Engineer: The design is a 67-residue minibinder against the bacterial flagellar basal body rod protein FlgB.

The target sequence is: MLDALHRDVTWATLEQGMRGLSRREQAIAVNVDNVNTPGYKRHEIDFKTGLREALAGSGNRTQLSSQLRGSESREFVIDTESFNNDLNGVDIEHEMKLLAETSIDRATNYSLMQKKLRTYKMVMRDGR

The starting design is: MNSDDSSSSASERDAKIDELKRLIMKSQALSQRLQDEISSGDFDEDEIERLFDETTEANKELKDLAA

Predicted structure:
Amino acid sequence: MLDALHRDVTWATLEQGMRGLSRREQAIAVNVDNVNTPGYKRHEIDFKTGLREALAGSGNRTQLSSQLRGSESREFVIDTESFNNDLNGVDIEHEMKLLAETSIDRATNYSLMQKKLRTYKMVMRDGR
Amino acid sequence: MNSDDSSSSASERDAKIDELKRLIMKSQALSQRLQDEISSGDFDEDEIERLFDETTEANKELKDLAA
């Protein structure tokens, strides 16, 4: 039964979304920690582009699930340089907005994972 | 700089940043535990539901802090 869930494209997508959201949170923490570091270039995570490409590029469901799992391990990082707005690329208000957006996306991602898991549990538990 | 005689705005910002880091560390740990549990051969549904609940609480705190 776990094999069926792991091959589910929706589950694989949500799992990679969870990992990408976690990496974005970490990047936000590092950016914020460097708000007073002269010359610091903020770091930004883009995991959604890789997910879209994995979903669009394969005609096989088995290959698609595998590509999605590989996408998580090859997380796309866009090193965005903020050119010399005060020598530091970090804007705390911007980082807080990104954190709020990430928190909203995570709530949605988790809700969908829980729904999928409940459906899976009904099949396993009842055996009926 | 940890002068309590500083501007209250600067002190609040430093406290906010510290709390943000703590919540992100907690969220990271919970996410890793959730991923490990999901990947294990002995999938524990009750533990996963508990992890979702804990992460949802941390997520709400992060959202409130960022708002």
């Amino acid at each position: 039964m776990l094999d069926a869930l792991h091959r589910d494209v929706t589950w694989a997508t949500l799992e990679q979304g969870m990992r990408g959201l976690s990496r974005r949170e970490q990047a936000i923490a590092v950016n914020v920690d460097n708000v007073n570091t002269p010359g610091y270039k903020r770091h930004e995570i883009d995991f959604k582009t890789g997910l879209r490409e994995a979903l669009a590029g394969s005609g096989n469901r088995t290959q698609l699930s595998s590509q999605l799992r590989g996408s998580e391990s090859r997380e796309f990082v866009i090193d965005t340089e903020s050119f010399n707005n005060d020598l530091n690329g970090v804007d705390i208000e911007h980082e807080m907005k990104l954190l709020a957006e990430t928190s909203i996306d995570r709530a949605t991602n988790y809700s969908l994972m829980q729904k999928k898991l409940r459906t899976y549990k009904m099949v396993m538990r009842d055996g009926r | 700089m940890n002068s309590d005689d500083s501007s209250s705005s600067a002190s609040e910002r430093d406290a906010k940043i510290d709390e943000l880091k703590r919540l992100i560390m907690k969220s990271q740990a919970l996410s890793q535990r959730l991923q490990d549990e999901i990947s294990s051969g002995d999938f524990d549904e009750d533990e996963i539901e508990r992890l979702f609940d804990e992460t949802t609480e941390a997520n709400k705190e992060l959202k409130d802090l960022a708002a």

How does it sit?

Analyst: The structures and the changes in binding discussed here are all predictions, not measurements. Two binder helices lie against a mostly helical target surface. On the first, I17, L20 and I24 cover target V32, M96, L99, E25 and A29, and K21 forms a salt bridge with target D33. Binder S27, Q28, S31 and Q35 make hydrogen bonds among target R19, S22, E25 and R106, while binder L34 and I38 rest against target M18, Y110 and W11.

In the binder's loop, F43 meets target L2 and L117. Along the second helix, E45 touches target K121, E49 hydrogen bonds to target Q114, and F52 and T55 share target Y110. Binder N59, L62 and A66 continue toward target S103, L99 and M96.

Engineer: Call the best design so far the template. What does I to R at position 17 do to it?

Analyst: It is predicted to be neutral, so the template stays. Arginine keeps isoleucine's contact with target V32 and adds V35. Its long carbon stem may stand in for the hydrophobic side chain.

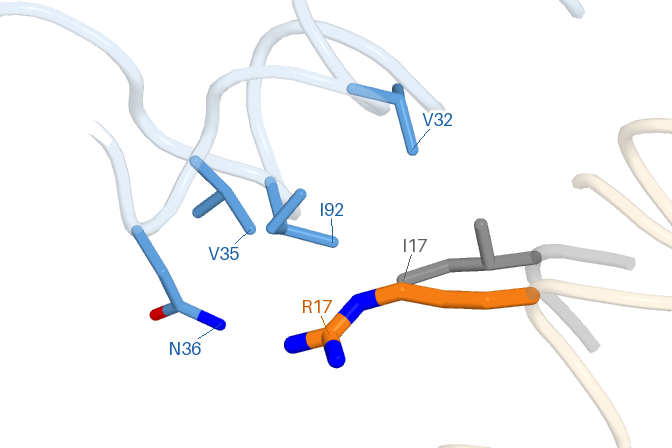
I to R at position 17, with the old side chain gray, the new one orange, and target V32, V35, N36 and I92 blue. Throughout, dashed lines are the polar contacts of just the one model drawn; only those that persist from model to model count as bonds in the text.

Engineer: What about S to I at position 31 with S to G at position 39?

Analyst: Predicted affinity falls, and both are dropped. Binder S31 hydrogen bonds to target S22, whereas isoleucine only lies against S22 and R106. Position 39 hardly reaches the target either way. Binder L34 also loses target Y110, and binder Q35 its hydrogen bond to target R19. Lost polar pairing or a helix loosened by glycine could be responsible.

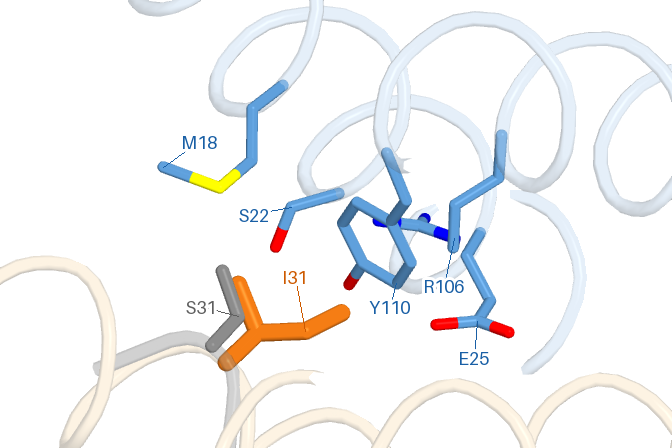
S to I at position 31, with target M18, S22, E25, R106 and Y110.

Engineer: And E to R at position 45?

Analyst: Predicted affinity holds about level, leaving the template unchanged. Glutamate rests on target K121, while arginine only grazes M124. Tolerating a charge reversal suggests that this glutamate contributes little.

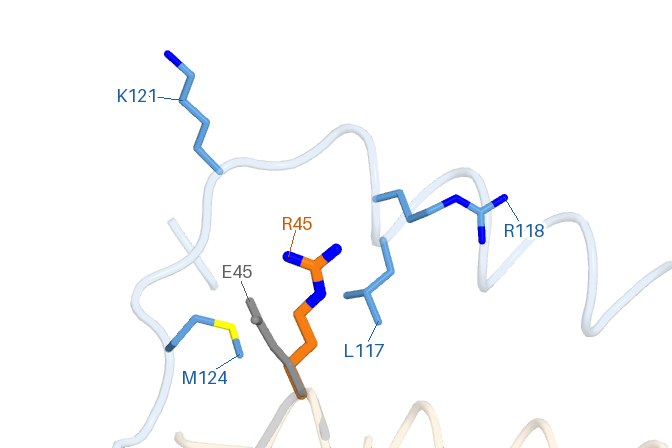
E to R at position 45, near target L117, R118, K121 and M124.

Engineer: How does Q to N at position 28 fare with K to H at position 63?

Analyst: The pair is predicted to be neutral and is not kept. The shorter asparagine gives up glutamine's hydrogen bond to the target S22 backbone and touches Q26. Histidine settles against target S103 and I104, which lysine only skims, and hydrogen bonds to S103. The changes may offset each other, or both may matter little.

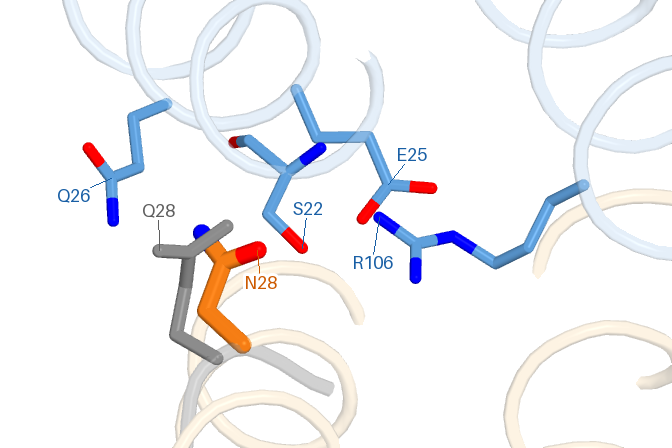
Q to N at position 28, with target S22, E25, Q26 and R106.

Engineer: Suppose it is Q to T at position 28, plus A to V at position 66?

Analyst: That is expected neither to help nor to hurt, so the template stands. Threonine also trades target S22 for Q26. Valine meets the same target M96, L99 and A100 as alanine, so its extra bulk finds no new partner.

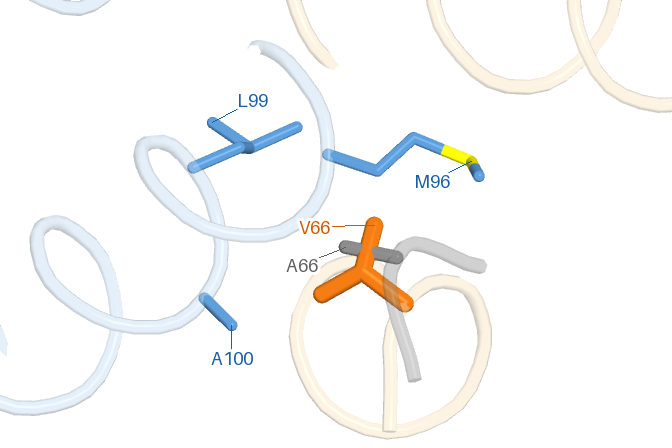
A to V at position 66, beside target M96, L99 and A100.

Engineer: What comes of L to W at position 20 and N to W at position 59?

Analyst: The design is predicted to bind more weakly and is set aside. Binder W20 keeps target M96 and L99 and adds V32. Binder W59 lies against target R106, A107 and Y110 but loses asparagine's hydrogen bond to the target S103 backbone. That loss, or crowding by either ring, may outweigh the added contact.

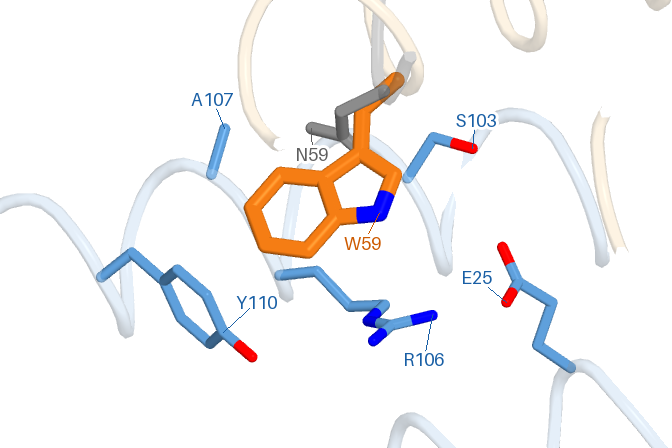
N to W at position 59, with target E25, S103, R106, A107 and Y110.

Engineer: Take Q to S at position 28 together with F to G at position 52.

Analyst: This is expected to be a far weaker binder, and it is discarded. The binder cannot be placed reliably, so there are no new contacts to read. In the template, Q28 bonds to target S22, and F52 covers target Y110, M113 and Q114. Glycine removes that hydrophobic cover and tends to destabilize helices, a plausible cause, although the trial does not separate the mutations.

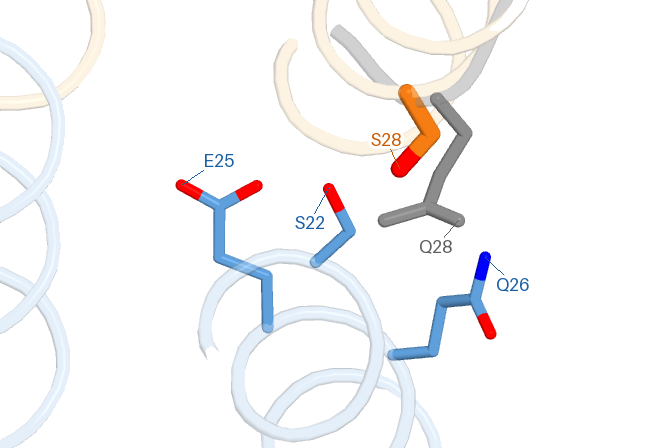
Q to S at position 28, with target S22, E25 and Q26.

Engineer: What happens with I to A at position 24?

Analyst: Predicted binding is about the same, and isoleucine stays. Alanine scarcely reaches target E25 and A29, where isoleucine sits, and hydrogen bonds to target S22 and Q114 disappear elsewhere. Binder L62 picks up target E25, which may partly compensate.

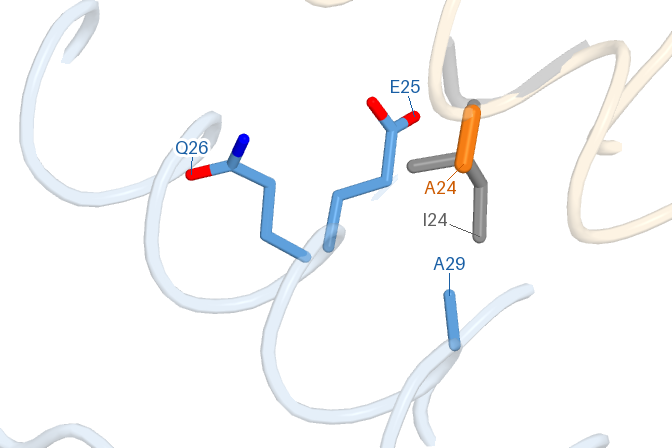
I to A at position 24, near target E25, Q26 and A29.

Engineer: And L to A at position 62?

Analyst: That mutation is predicted to be deleterious, so leucine is retained. Alanine still touches target L99, but binder A66 no longer does. The smaller side chain probably covers this hydrophobic spot less well, despite new contacts along the first helix.

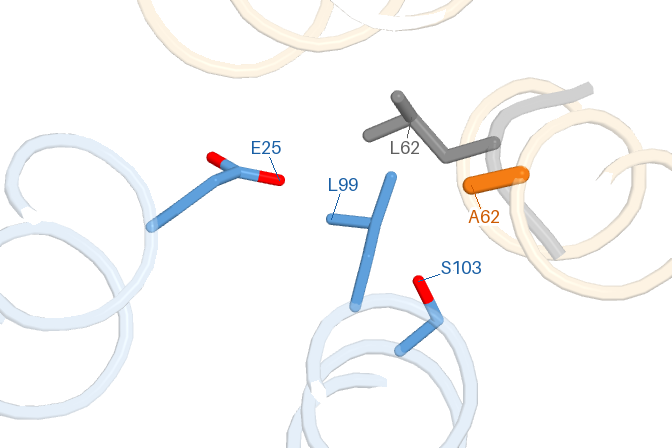
L to A at position 62, with target E25, L99 and S103.

Engineer: How about K to N at position 63?

Analyst: No real change in affinity is predicted, and the template remains. Lysine brushes target S103 and I104, while asparagine rests on S103. Elsewhere the binder gains contacts with target Q26, L99 and L117 and loses one with V32, apparently to little net effect.

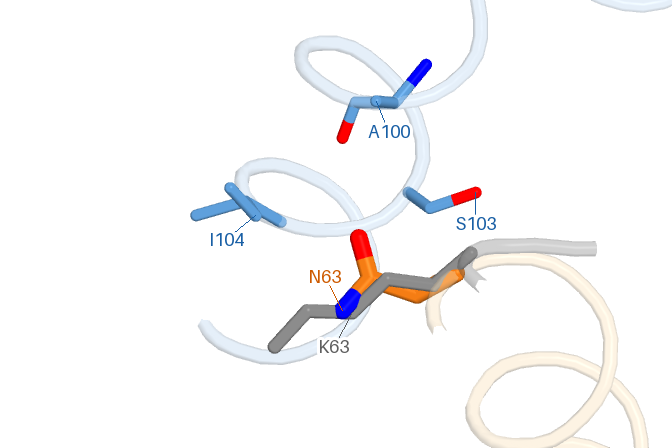
K to N at position 63, beside target A100, S103 and I104.

Engineer: What does D to H at position 53 do?

Analyst: It is predicted to be neutral and is not adopted. Aspartate just reaches target Q114, and histidine has no consistent partner. Binder E49 loses its hydrogen bond to target Q114, which suggests that bond is dispensable.

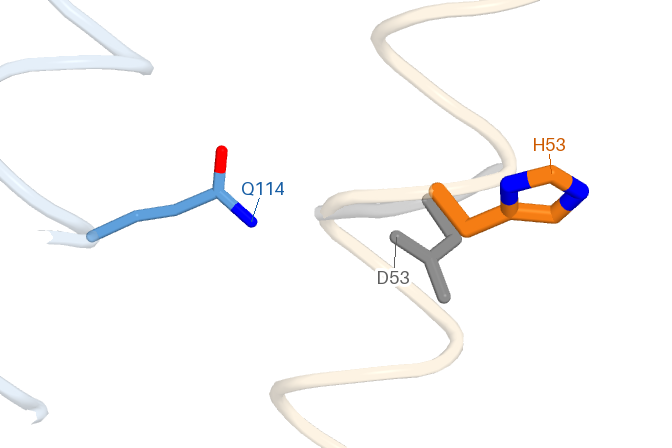
D to H at position 53, with target Q114.

Engineer: What about K to M at position 21 with E to V at position 45?

Analyst: This design is predicted to bind more tightly and becomes the template. Methionine gives up the salt bridge to target D33 but lies across A29, V32 and D33. Valine keeps the contact with target K121 and adds L117. Both mutations replace a charge with a nonpolar side chain beside hydrophobic target residues, so better burial may explain the gain. Neither can be credited alone.

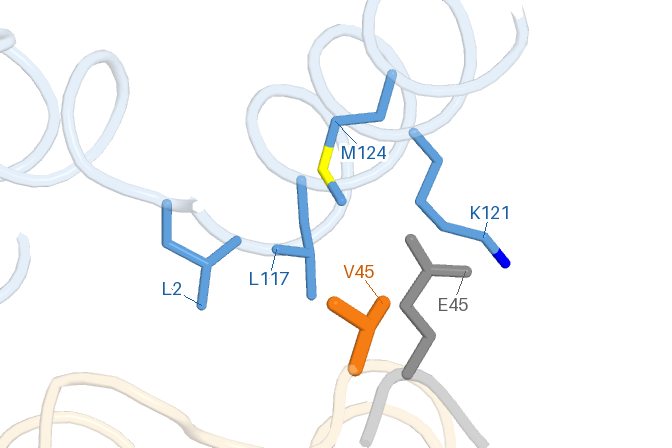
E to V at position 45, with target L2, L117, K121 and M124.

Engineer: On that template, what follows from T to A at position 55?

Analyst: Predicted affinity rises, and the template now carries A55 along with M21 and V45. Both threonine and alanine touch target Y110, and a few contacts elsewhere are lost, so the contacts don't explain the gain. Alanine's greater preference for helices, or an easier fit against the ring, might.

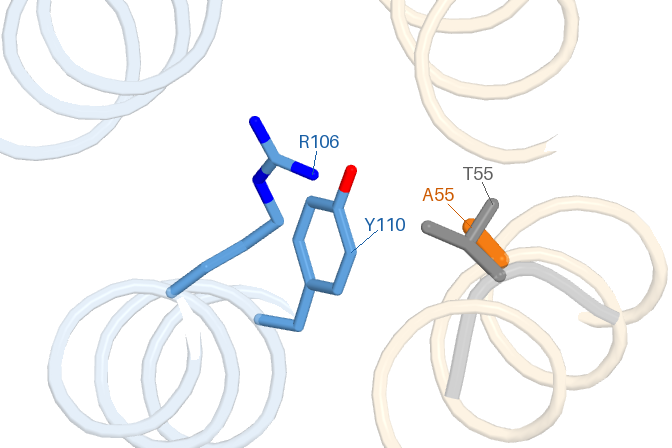
T to A at position 55, near target R106 and Y110.

Engineer: How does I to L at position 24 compare?

Analyst: It is expected to bind about as well, so the template keeps isoleucine. Both isomers meet target E25, A29 and L99, suggesting that the branching matters little. Target R106 swaps its hydrogen bond from binder S27 to binder S31.

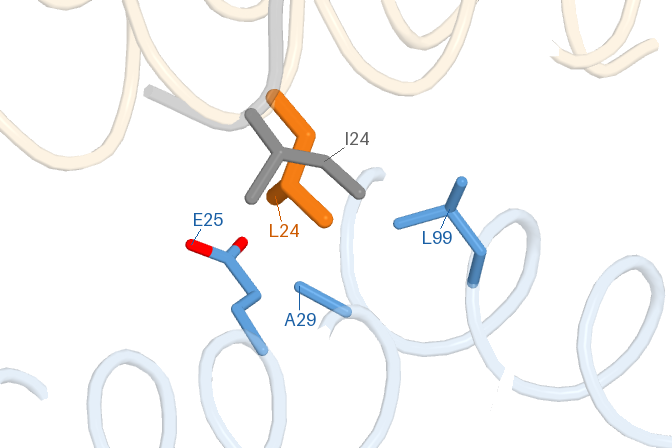
I to L at position 24, with target E25, A29 and L99.

Engineer: And Q to L at position 28?

Analyst: Predicted affinity hardly moves, and glutamine stays. Its hydrogen bonds to target E25 and the S22 backbone give way to leucine's contacts with target S22, E25 and Q26. Nonpolar contact may make up for the lost bonds.

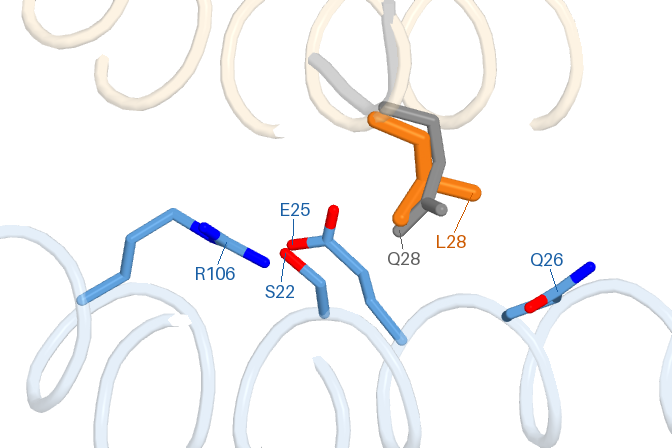
Q to L at position 28, with target S22, E25, Q26 and R106.

Engineer: What of I to M at position 38 combined with F to L at position 52?

Analyst: Together they are predicted to be neutral, and neither is carried forward. Methionine keeps target W11 and E15 and extends to M18 and M113. Leucine holds target Y110, M113 and Q114 but loses L117. From this trial alone, a gain could be masking a loss.

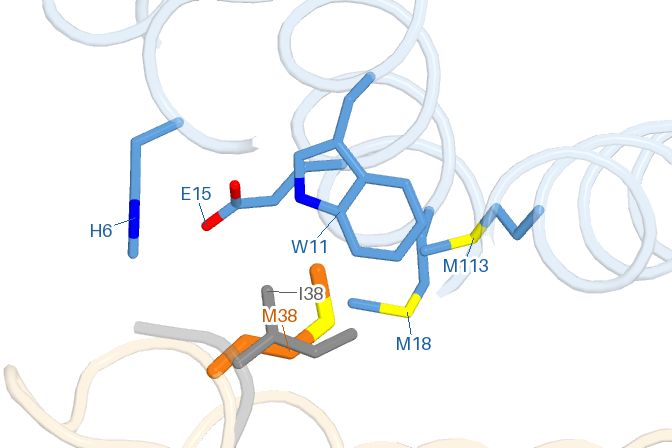
I to M at position 38, with target H6, W11, E15, M18 and M113.

Engineer: Then F to L at position 52 by itself?

Analyst: Predicted binding is again similar, with no change of template. Target L117 loses contact with both this position and binder F43, yet leucine still covers target Y110, M113 and Q114. An aromatic ring seems unnecessary when a sizeable hydrophobic side chain remains.

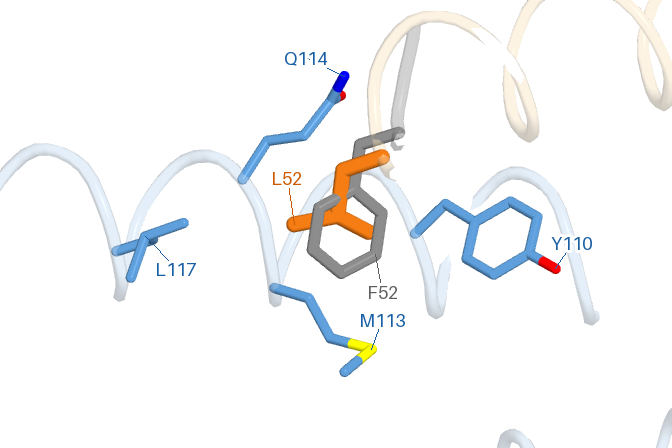
F to L at position 52, beside target Y110, M113, Q114 and L117.

Engineer: Consider L to F at position 20 and I to F at position 24.

Analyst: The pair is expected to make little difference and is not kept. Binder F20 retains target L99 and exchanges M96 for A29 and V32. Binder F24 retains target E25 and A29 and exchanges L99 for Q26. Binder M21 loses target A29, so the rings seem mainly to redistribute contact.

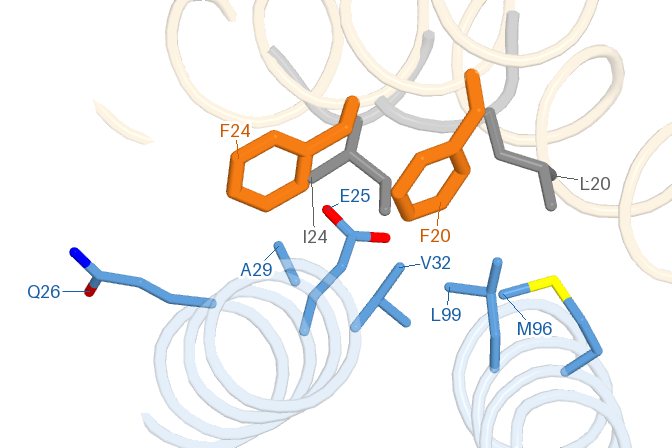
L to F at position 20 and I to F at position 24, with target E25, Q26, A29, V32, M96 and L99.

Engineer: And I to M at position 38 alone?

Analyst: It is predicted to be neutral, so isoleucine remains. Methionine again adds target M18 and M113, while binder Q35 loses target M18. One side chain may simply be taking over another's surface.

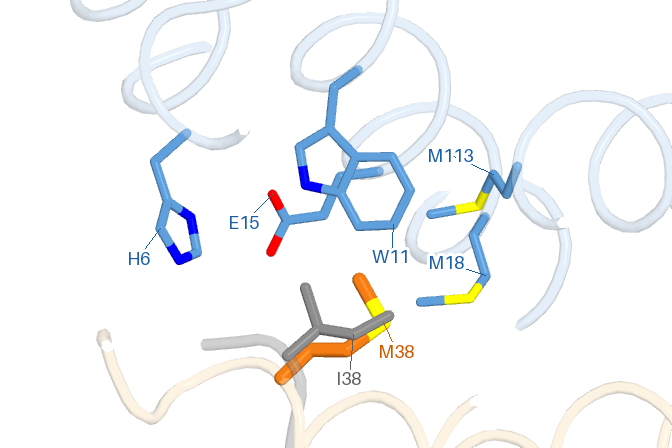
I to M at position 38, near target H6, W11, E15, M18 and M113.

Engineer: Which design is best overall?

Analyst: The one with K to M at position 21, E to V at position 45 and T to A at position 55. It is predicted to bind far more tightly than the start, and its interface is modelled with confidence. In it, binder D46 and E49 form salt bridges with target K121.

Its sequence is: MNSDDSSSSASERDAKIDELMRLIMKSQALSQRLQDEISSGDFDVDEIERLFDEATEANKELKDLAA

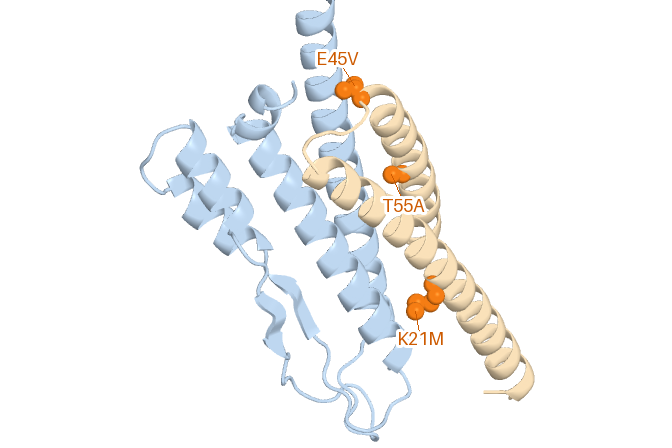
The whole final complex, with the target pale blue, the binder pale orange and the side chains that differ from the start as orange spheres.

Engineer: So what does this target want from a binder?

Analyst: The predictions favor hydrophobic contact at both ends of the interface, around a polar middle. At one end, binder L20, L62 and A66 gather around target L99, and binder M21 meets target A29. At the other, binder F43, V45 and F52 cover target L117. Nonpolar residues at positions 21 and 45 are favored as a pair. Facing target Y110, position 52 accepts phenylalanine or leucine, and position 55 prefers alanine to threonine.

In the middle, the predictions favor keeping small hydrogen-bonding residues, binder S31 and N59, opposite target S22 and S103. Positions 17, 24, 28, 38, 53 and 63 appear more permissive.

They argue against trimming position 62 to alanine, and against bulky hydrophobic residues at 31 or 59, tryptophan at 20 and glycine at 39 or 52, though all but the first appear only in paired mutations. Extra contacts alone often leave predicted affinity unchanged.